Recognition of a rhodanese-like protein by a helical minibinder

The target was a rhodanese-like domain-containing protein from Rhodobacterales, or possibly one domain of it: MPFQKVTRRVVVLSLAGFAATPLMAETTAELIAQKKLSVEDAHDLALEGAITLVDIRRPDEWALTGVGVGAKPLDMRRKDFVAQLDGLVGGDRSQPIAVMCARGVRSKWLSRQLEIAGFTQIIDVPEGMLGSRAGPGWLRTGLPVVK

The starting binder had 77 residues: ESEEELREDEEELEDFDDDELEDLEWMQKDFAERMFDALEERGGRGGSSRRRRAMLRRIRRSSSAFLAALRRARRRR

The site had a basic region, including target R58, R77, R106, K108 and R112, and a largely nonpolar surface formed by V82, V105, W109, I116 and A117. Acidic residues in the binder's first two helices met the positive charges, while binder L24, M27, F31, S63 and F66 gathered around target W109.

All structures and binding effects described here were computed, and none was measured. Each mutant was made from and compared with the reference, the best design up to that point.

The prediction for D23R/F31H was much worse binding. In helix 2, D23 had formed salt bridges with target R58 and R106, and in helix 3, F31 had rested against target W109, L110 and Q113. The mutant could not be placed reliably. Repulsion between arginines and a more polar ring beside target W109 were both plausible causes.

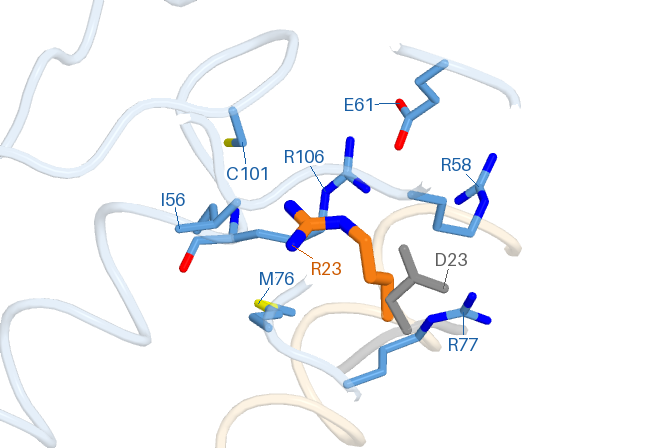
D23R is laid onto the earlier pose near target R58, E61 and R106, with the old side chain gray, the new one orange and target residues blue. Throughout, dashed lines are the polar contacts of just the one model drawn; the text goes by what most predictions agree on, which may be fewer bonds.

E12Q/W26Y likely left complex formation about the same. In helix 1, glutamine replaced the salt bridge to target K108 with a hydrogen bond, as a neutral amide can. The smaller ring at position 26 in helix 2 lost steady contact with target R77, while binder E1 gained a salt bridge to target R112.

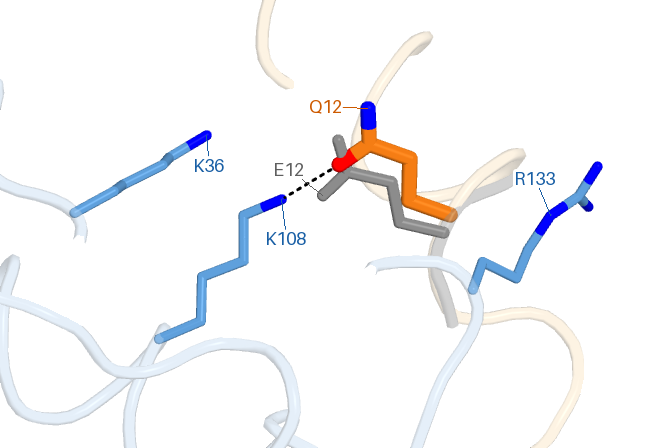
E12Q is shown with target K36, K108 and R133.

In predicted binding, M55L/F66Y, both in helix 4, was on par with the reference. M55 had lain against target I116 and A117, whereas leucine only grazed I116. Tyrosine stayed against target K108 and W109 and added a hydrogen bond to the V105 backbone, but lost contact with R112. Gains and losses may have offset each other.

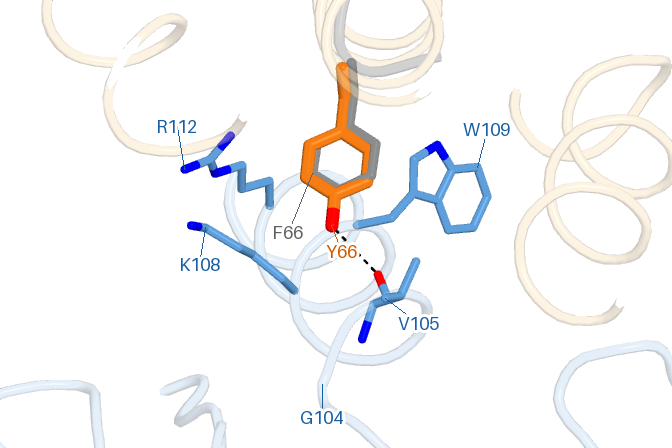
F66Y is shown with target V105, K108, W109 and R112.

All told, E11D/L39V was expected to bind much as the reference did. Position 11 in helix 1 kept its backbone hydrogen bond to target R133. Loop residue L39 had touched target V82, R93, A117 and F119, but the shorter valine scarcely reached R93, and binder F31 lost target L110. These contacts apparently contributed little.

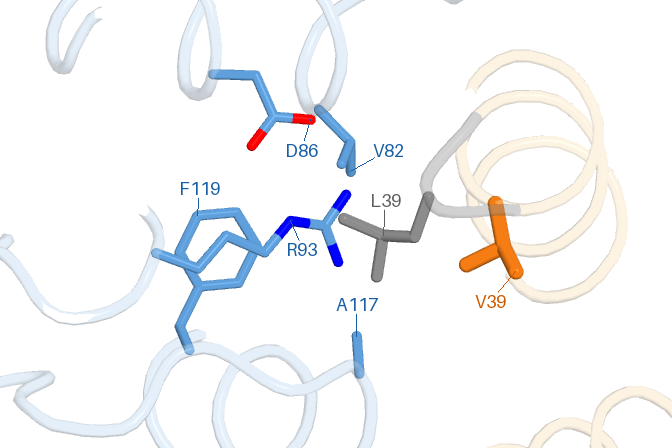
L39V is shown with target V82, R93, A117 and F119.

Set against the reference, E12L/L70I was predicted to bind worse. L12 lay along target K108 without the former salt bridge, and I70 in helix 4 almost lost the contact that leucine had made with target V105. Since E12Q had given up the same bridge without evident cost, a poorer fit of the beta-branched isoleucine, or the loss of all polarity at position 12, seemed likelier causes.

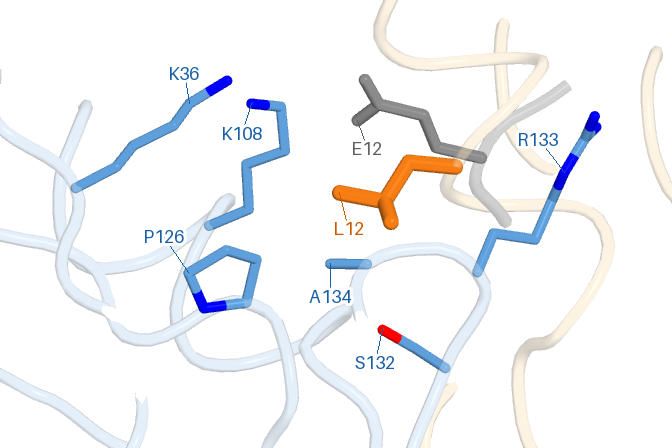
E12L is shown with target K36, K108 and R133.

For D15E/L24Y, the forecast was far weaker binding. Loop residue D15 had only brushed target R103, whereas L24 in helix 2 had nestled against target R106 and W109. No dependable arrangement of the complex emerged. A bulky, polar ring in the leucine's place was the more suspect change, though it was not tested alone.

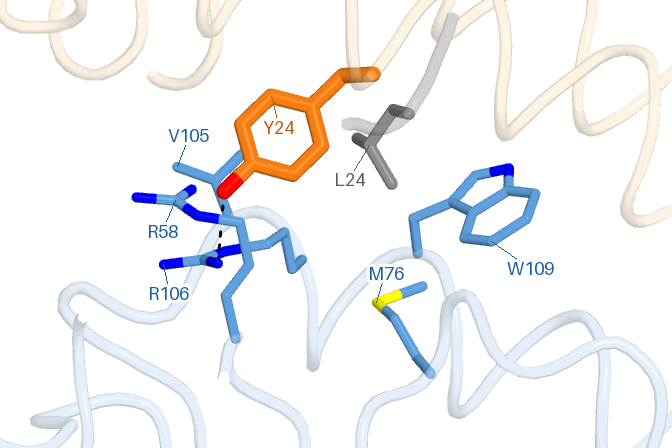
L24Y is shown with target M76, V105, R106 and W109.

W26Y/F66Y likely favored complex formation, and this mutant became the reference. Y26 preserved the contact with target R77. Y66 kept the ring contacts with target K108, W109 and R112 and added a hydrogen bond to the V105 backbone, which phenylalanine's ring cannot offer. Binder D23 and F31 also settled against target R58 and V82, respectively. Each mutation had already appeared in a neutral pair, so neither could take sole credit.

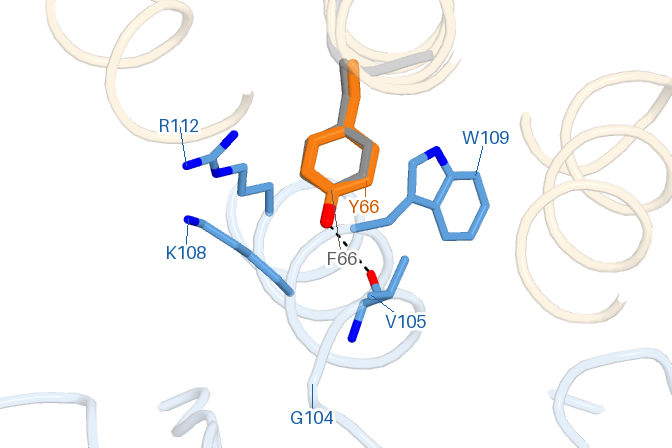
F66Y is shown among target G104, V105, K108, W109 and R112.

As a binding partner, E12D/L24Y was presumably far inferior to the new reference. It shortened the acid paired with target K108 and again enlarged the leucine beside target R106 and W109. Its placement was too uncertain for contacts to be read, but a second severe loss with L24Y pointed toward the tyrosine.

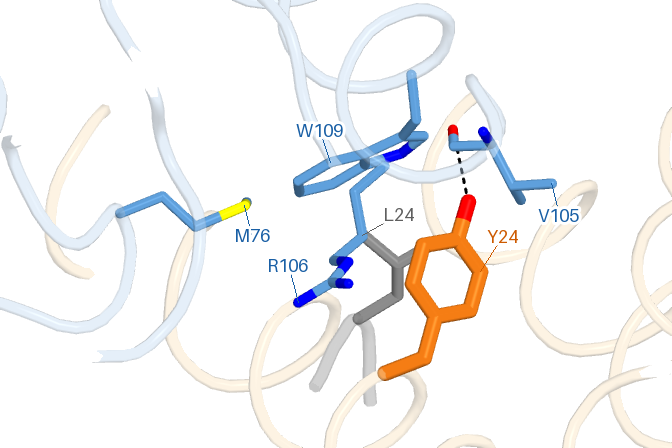
L24Y is shown beside target M76, V105, R106 and W109.

Overall, D9M/L24F was computed to bind much more weakly. In helix 1, methionine traded the salt bridges with target K108 and R112 for nonpolar contact with V105 and K108. F24 kept the leucine's partners and added target V105, but binder E12 and D19 lost their bridges to target K108 and R58. The missing charge, crowding by the ring or both may have unsettled the charge pairing.

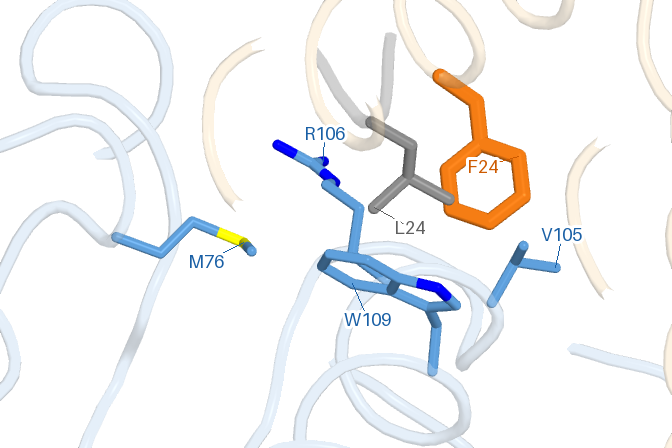
L24F is shown with target M76, V105, R106 and W109.

Compared with the reference, A38G/S63N had far worse modelled binding. Glycine removed a small loop contact with target V82, while N63 in helix 4 touched and hydrogen-bonded to target W109, as serine had. The contacts did not explain so large a loss, although both new residues tend to disfavor helical structure.

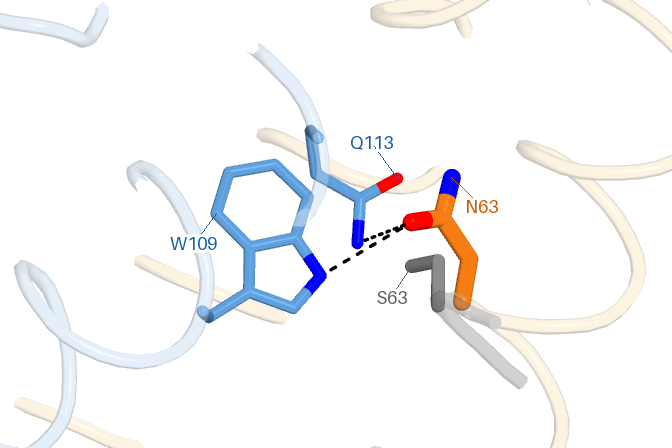
S63N is shown with target W109 and Q113.

In short, D19N/E41M probably made little difference to binding. The amide at position 19 in helix 2 gave up the salt bridge to target R58 and kept only a glancing contact, suggesting that this bridge was dispensable. Loop position 41 had no lasting contact with the target in either form.

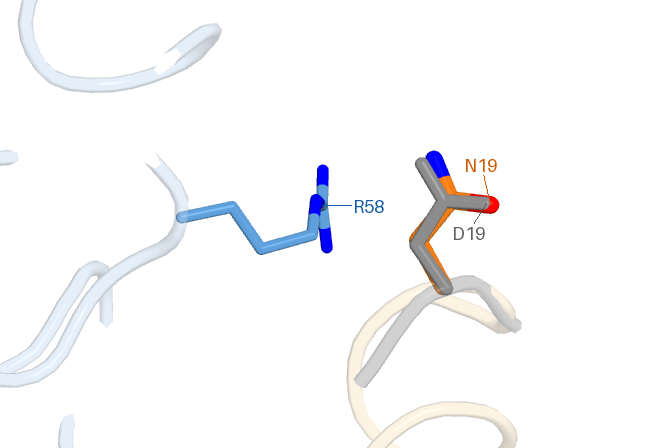
D19N is shown beside target R58.

E20A/R58Y likely left complex formation largely unaffected. Alanine in helix 2 still touched target V105 and R106, though without the salt bridge to R106. At binder position 58 in helix 4, tyrosine leaned on target I116 as arginine had. Nonpolar contact seemed sufficient at both positions.

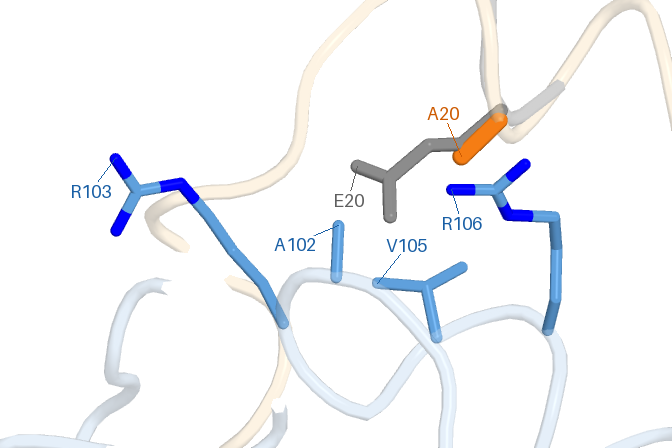
E20A is shown with target R103, V105 and R106.

For binding the target, L39M/R58K was presumably level with the reference. The already faint contacts of L39 with target R93 and A117 faded with methionine. Lysine at binder position 58 kept the contact with target I116, probably because it has a hydrocarbon stem much like arginine's.

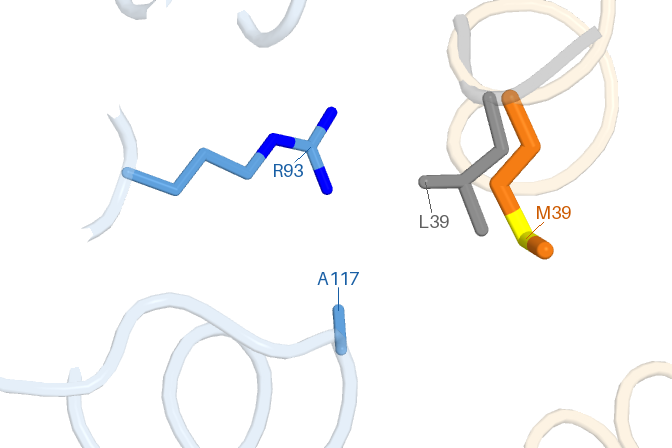
L39M is shown with target R93 and A117.

On balance, E1N/M35W was predicted to bind about as well as the reference. The binder's first residue lost its salt bridge to target R112. In helix 3, M35 had touched target V82 and A117, while tryptophan spread over V82, L110, Q113 and L114. Binder F31 lost target V82 and L110, so the indole may have mostly taken over its neighbor's surface.

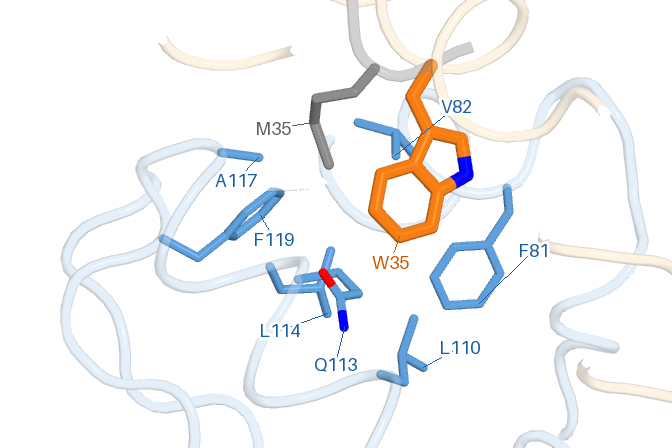
M35W is shown with target V82, L110, Q113 and L114.

Weighed against the reference, S62Y/Y66F was roughly equivalent in computed binding. In helix 4, Y62 exchanged a hydrogen bond to target Q113 for contact with R112. F66 lay against target V105, K108 and W109 without the tyrosine's hydrogen bond. Either those bonds mattered little or the new contacts made up for them.

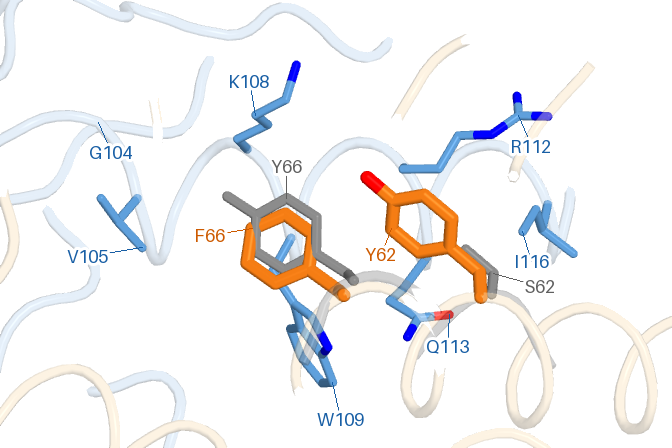
Y66F and S62Y are shown with target V105, K108, W109, R112 and Q113.

The estimate for D9W/M27W was much poorer binding. W9 covered target V105, K108 and W109 but could not replace the salt bridges to K108 and R112. In helix 2, W27 kept target M76 and R77 but touched R106 instead of W109. The binder shifted, and its D19 and E20 lost their bridges to target R58 and R106. Added bulk may have forced the move, though this was also the second large loss to accompany removal of D9.

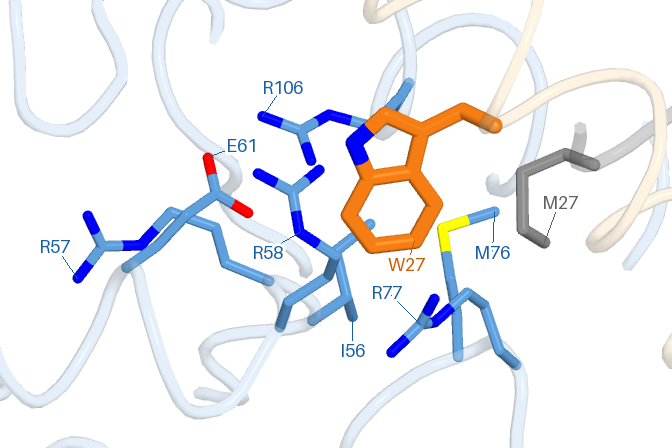
M27W is shown near target M76, R77 and R106, with the old binder laid onto the new pose.

E11T/E12K likely had little effect on complex formation. The backbone hydrogen bond to target R133 passed from binder position 11 to K12, and binder L13 and E14 also bonded to that arginine. The charge reversal removed the salt bridge to target K108, for which these new bonds may have compensated.

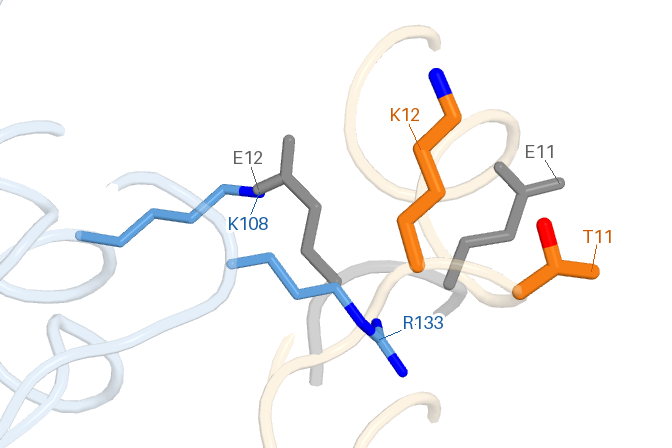
E12K and E11T are shown with target K108 and R133.

In expected affinity, R34I/I59L roughly matched the reference. Isoleucine in helix 3 gave up hydrogen bonds to the backbone of target R77 and R78, but still touched K79 and no longer set a like charge beside it. In helix 4, L59 kept target I116 and gained a backbone hydrogen bond to Q113, as binder S62 lost its bond to that residue. The exchanges appeared to cancel.

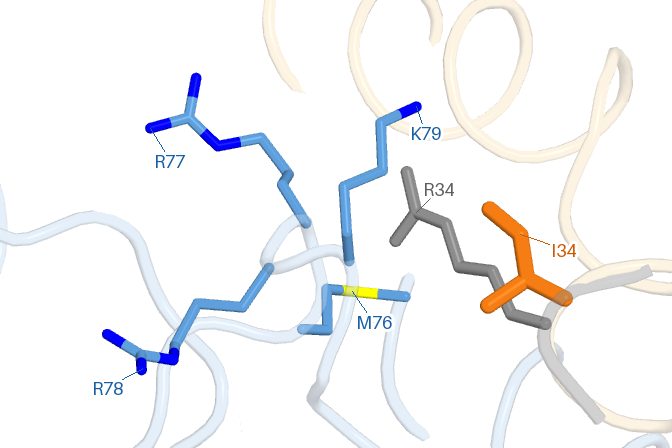
R34I is shown with target R77, R78 and K79.

All told, F31L/D37P was predicted to bind more strongly, and it became the reference. F31 had touched target V82, W109, L110 and Q113, whereas leucine kept only W109. Loop position 37 made no stable target contact before or after. Binder D23 gained a salt bridge to target R77, and binder M35 moved from target A117 to Q113. The smaller leucine or a loop stiffened by proline may have let the helices seat better, but the two effects were not separated.

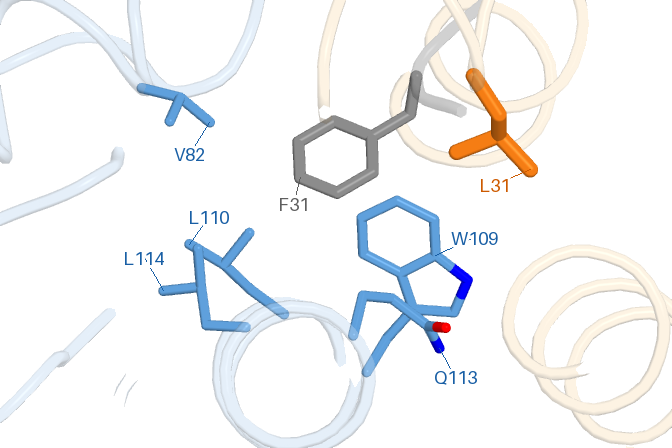
F31L is shown with target V82, W109, L110 and Q113.

The best design overall carried W26Y/F31L/D37P/F66Y. Its interface was modelled with confidence, and it was predicted to bind better than the starting binder: ESEEELREDEEELEDFDDDELEDLEYMQKDLAERMFPALEERGGRGGSSRRRRAMLRRIRRSSSAYLAALRRARRRR

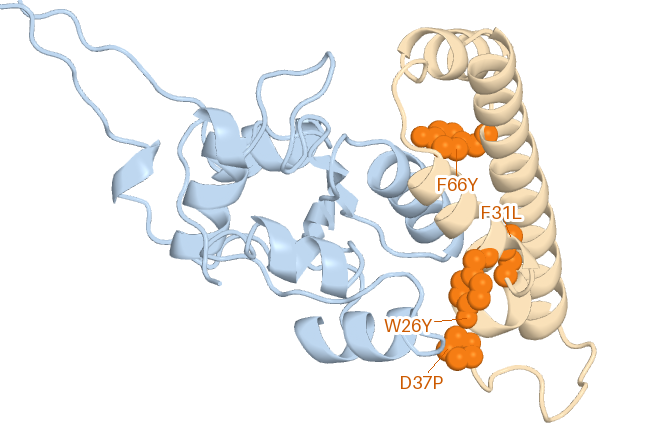
The final complex is shown with the target pale blue, the binder pale orange and the side chains that differ from the start as orange spheres.

The predictions favored a binder that met the target's basic residues with acids and surrounded target W109 with mostly nonpolar side chains of fitting size. The acids most worth keeping appeared to be binder D9, facing target K108 and R112, and binder D23, among target R58, R77 and R106. Around the tryptophan, the preferred binder had aliphatic L24, M27 and L31, a small hydrogen-bonding S63 and an aromatic residue at 66. It also set L70 against target V105 and Y26 against target R77, and had proline at loop position 37.

Binder positions 11, 19, 20, 34, 35, 39, 58 and 62 were among those that accepted substitution, and extra contacts alone did not ensure better predicted binding. The changes to avoid, each inferred from paired mutations, were loss of the acid at 9, a positive charge at 23 together with histidine at 31, aromatic bulk at 24 or 27, and the combinations A38G/S63N and, less severely, E12L/L70I.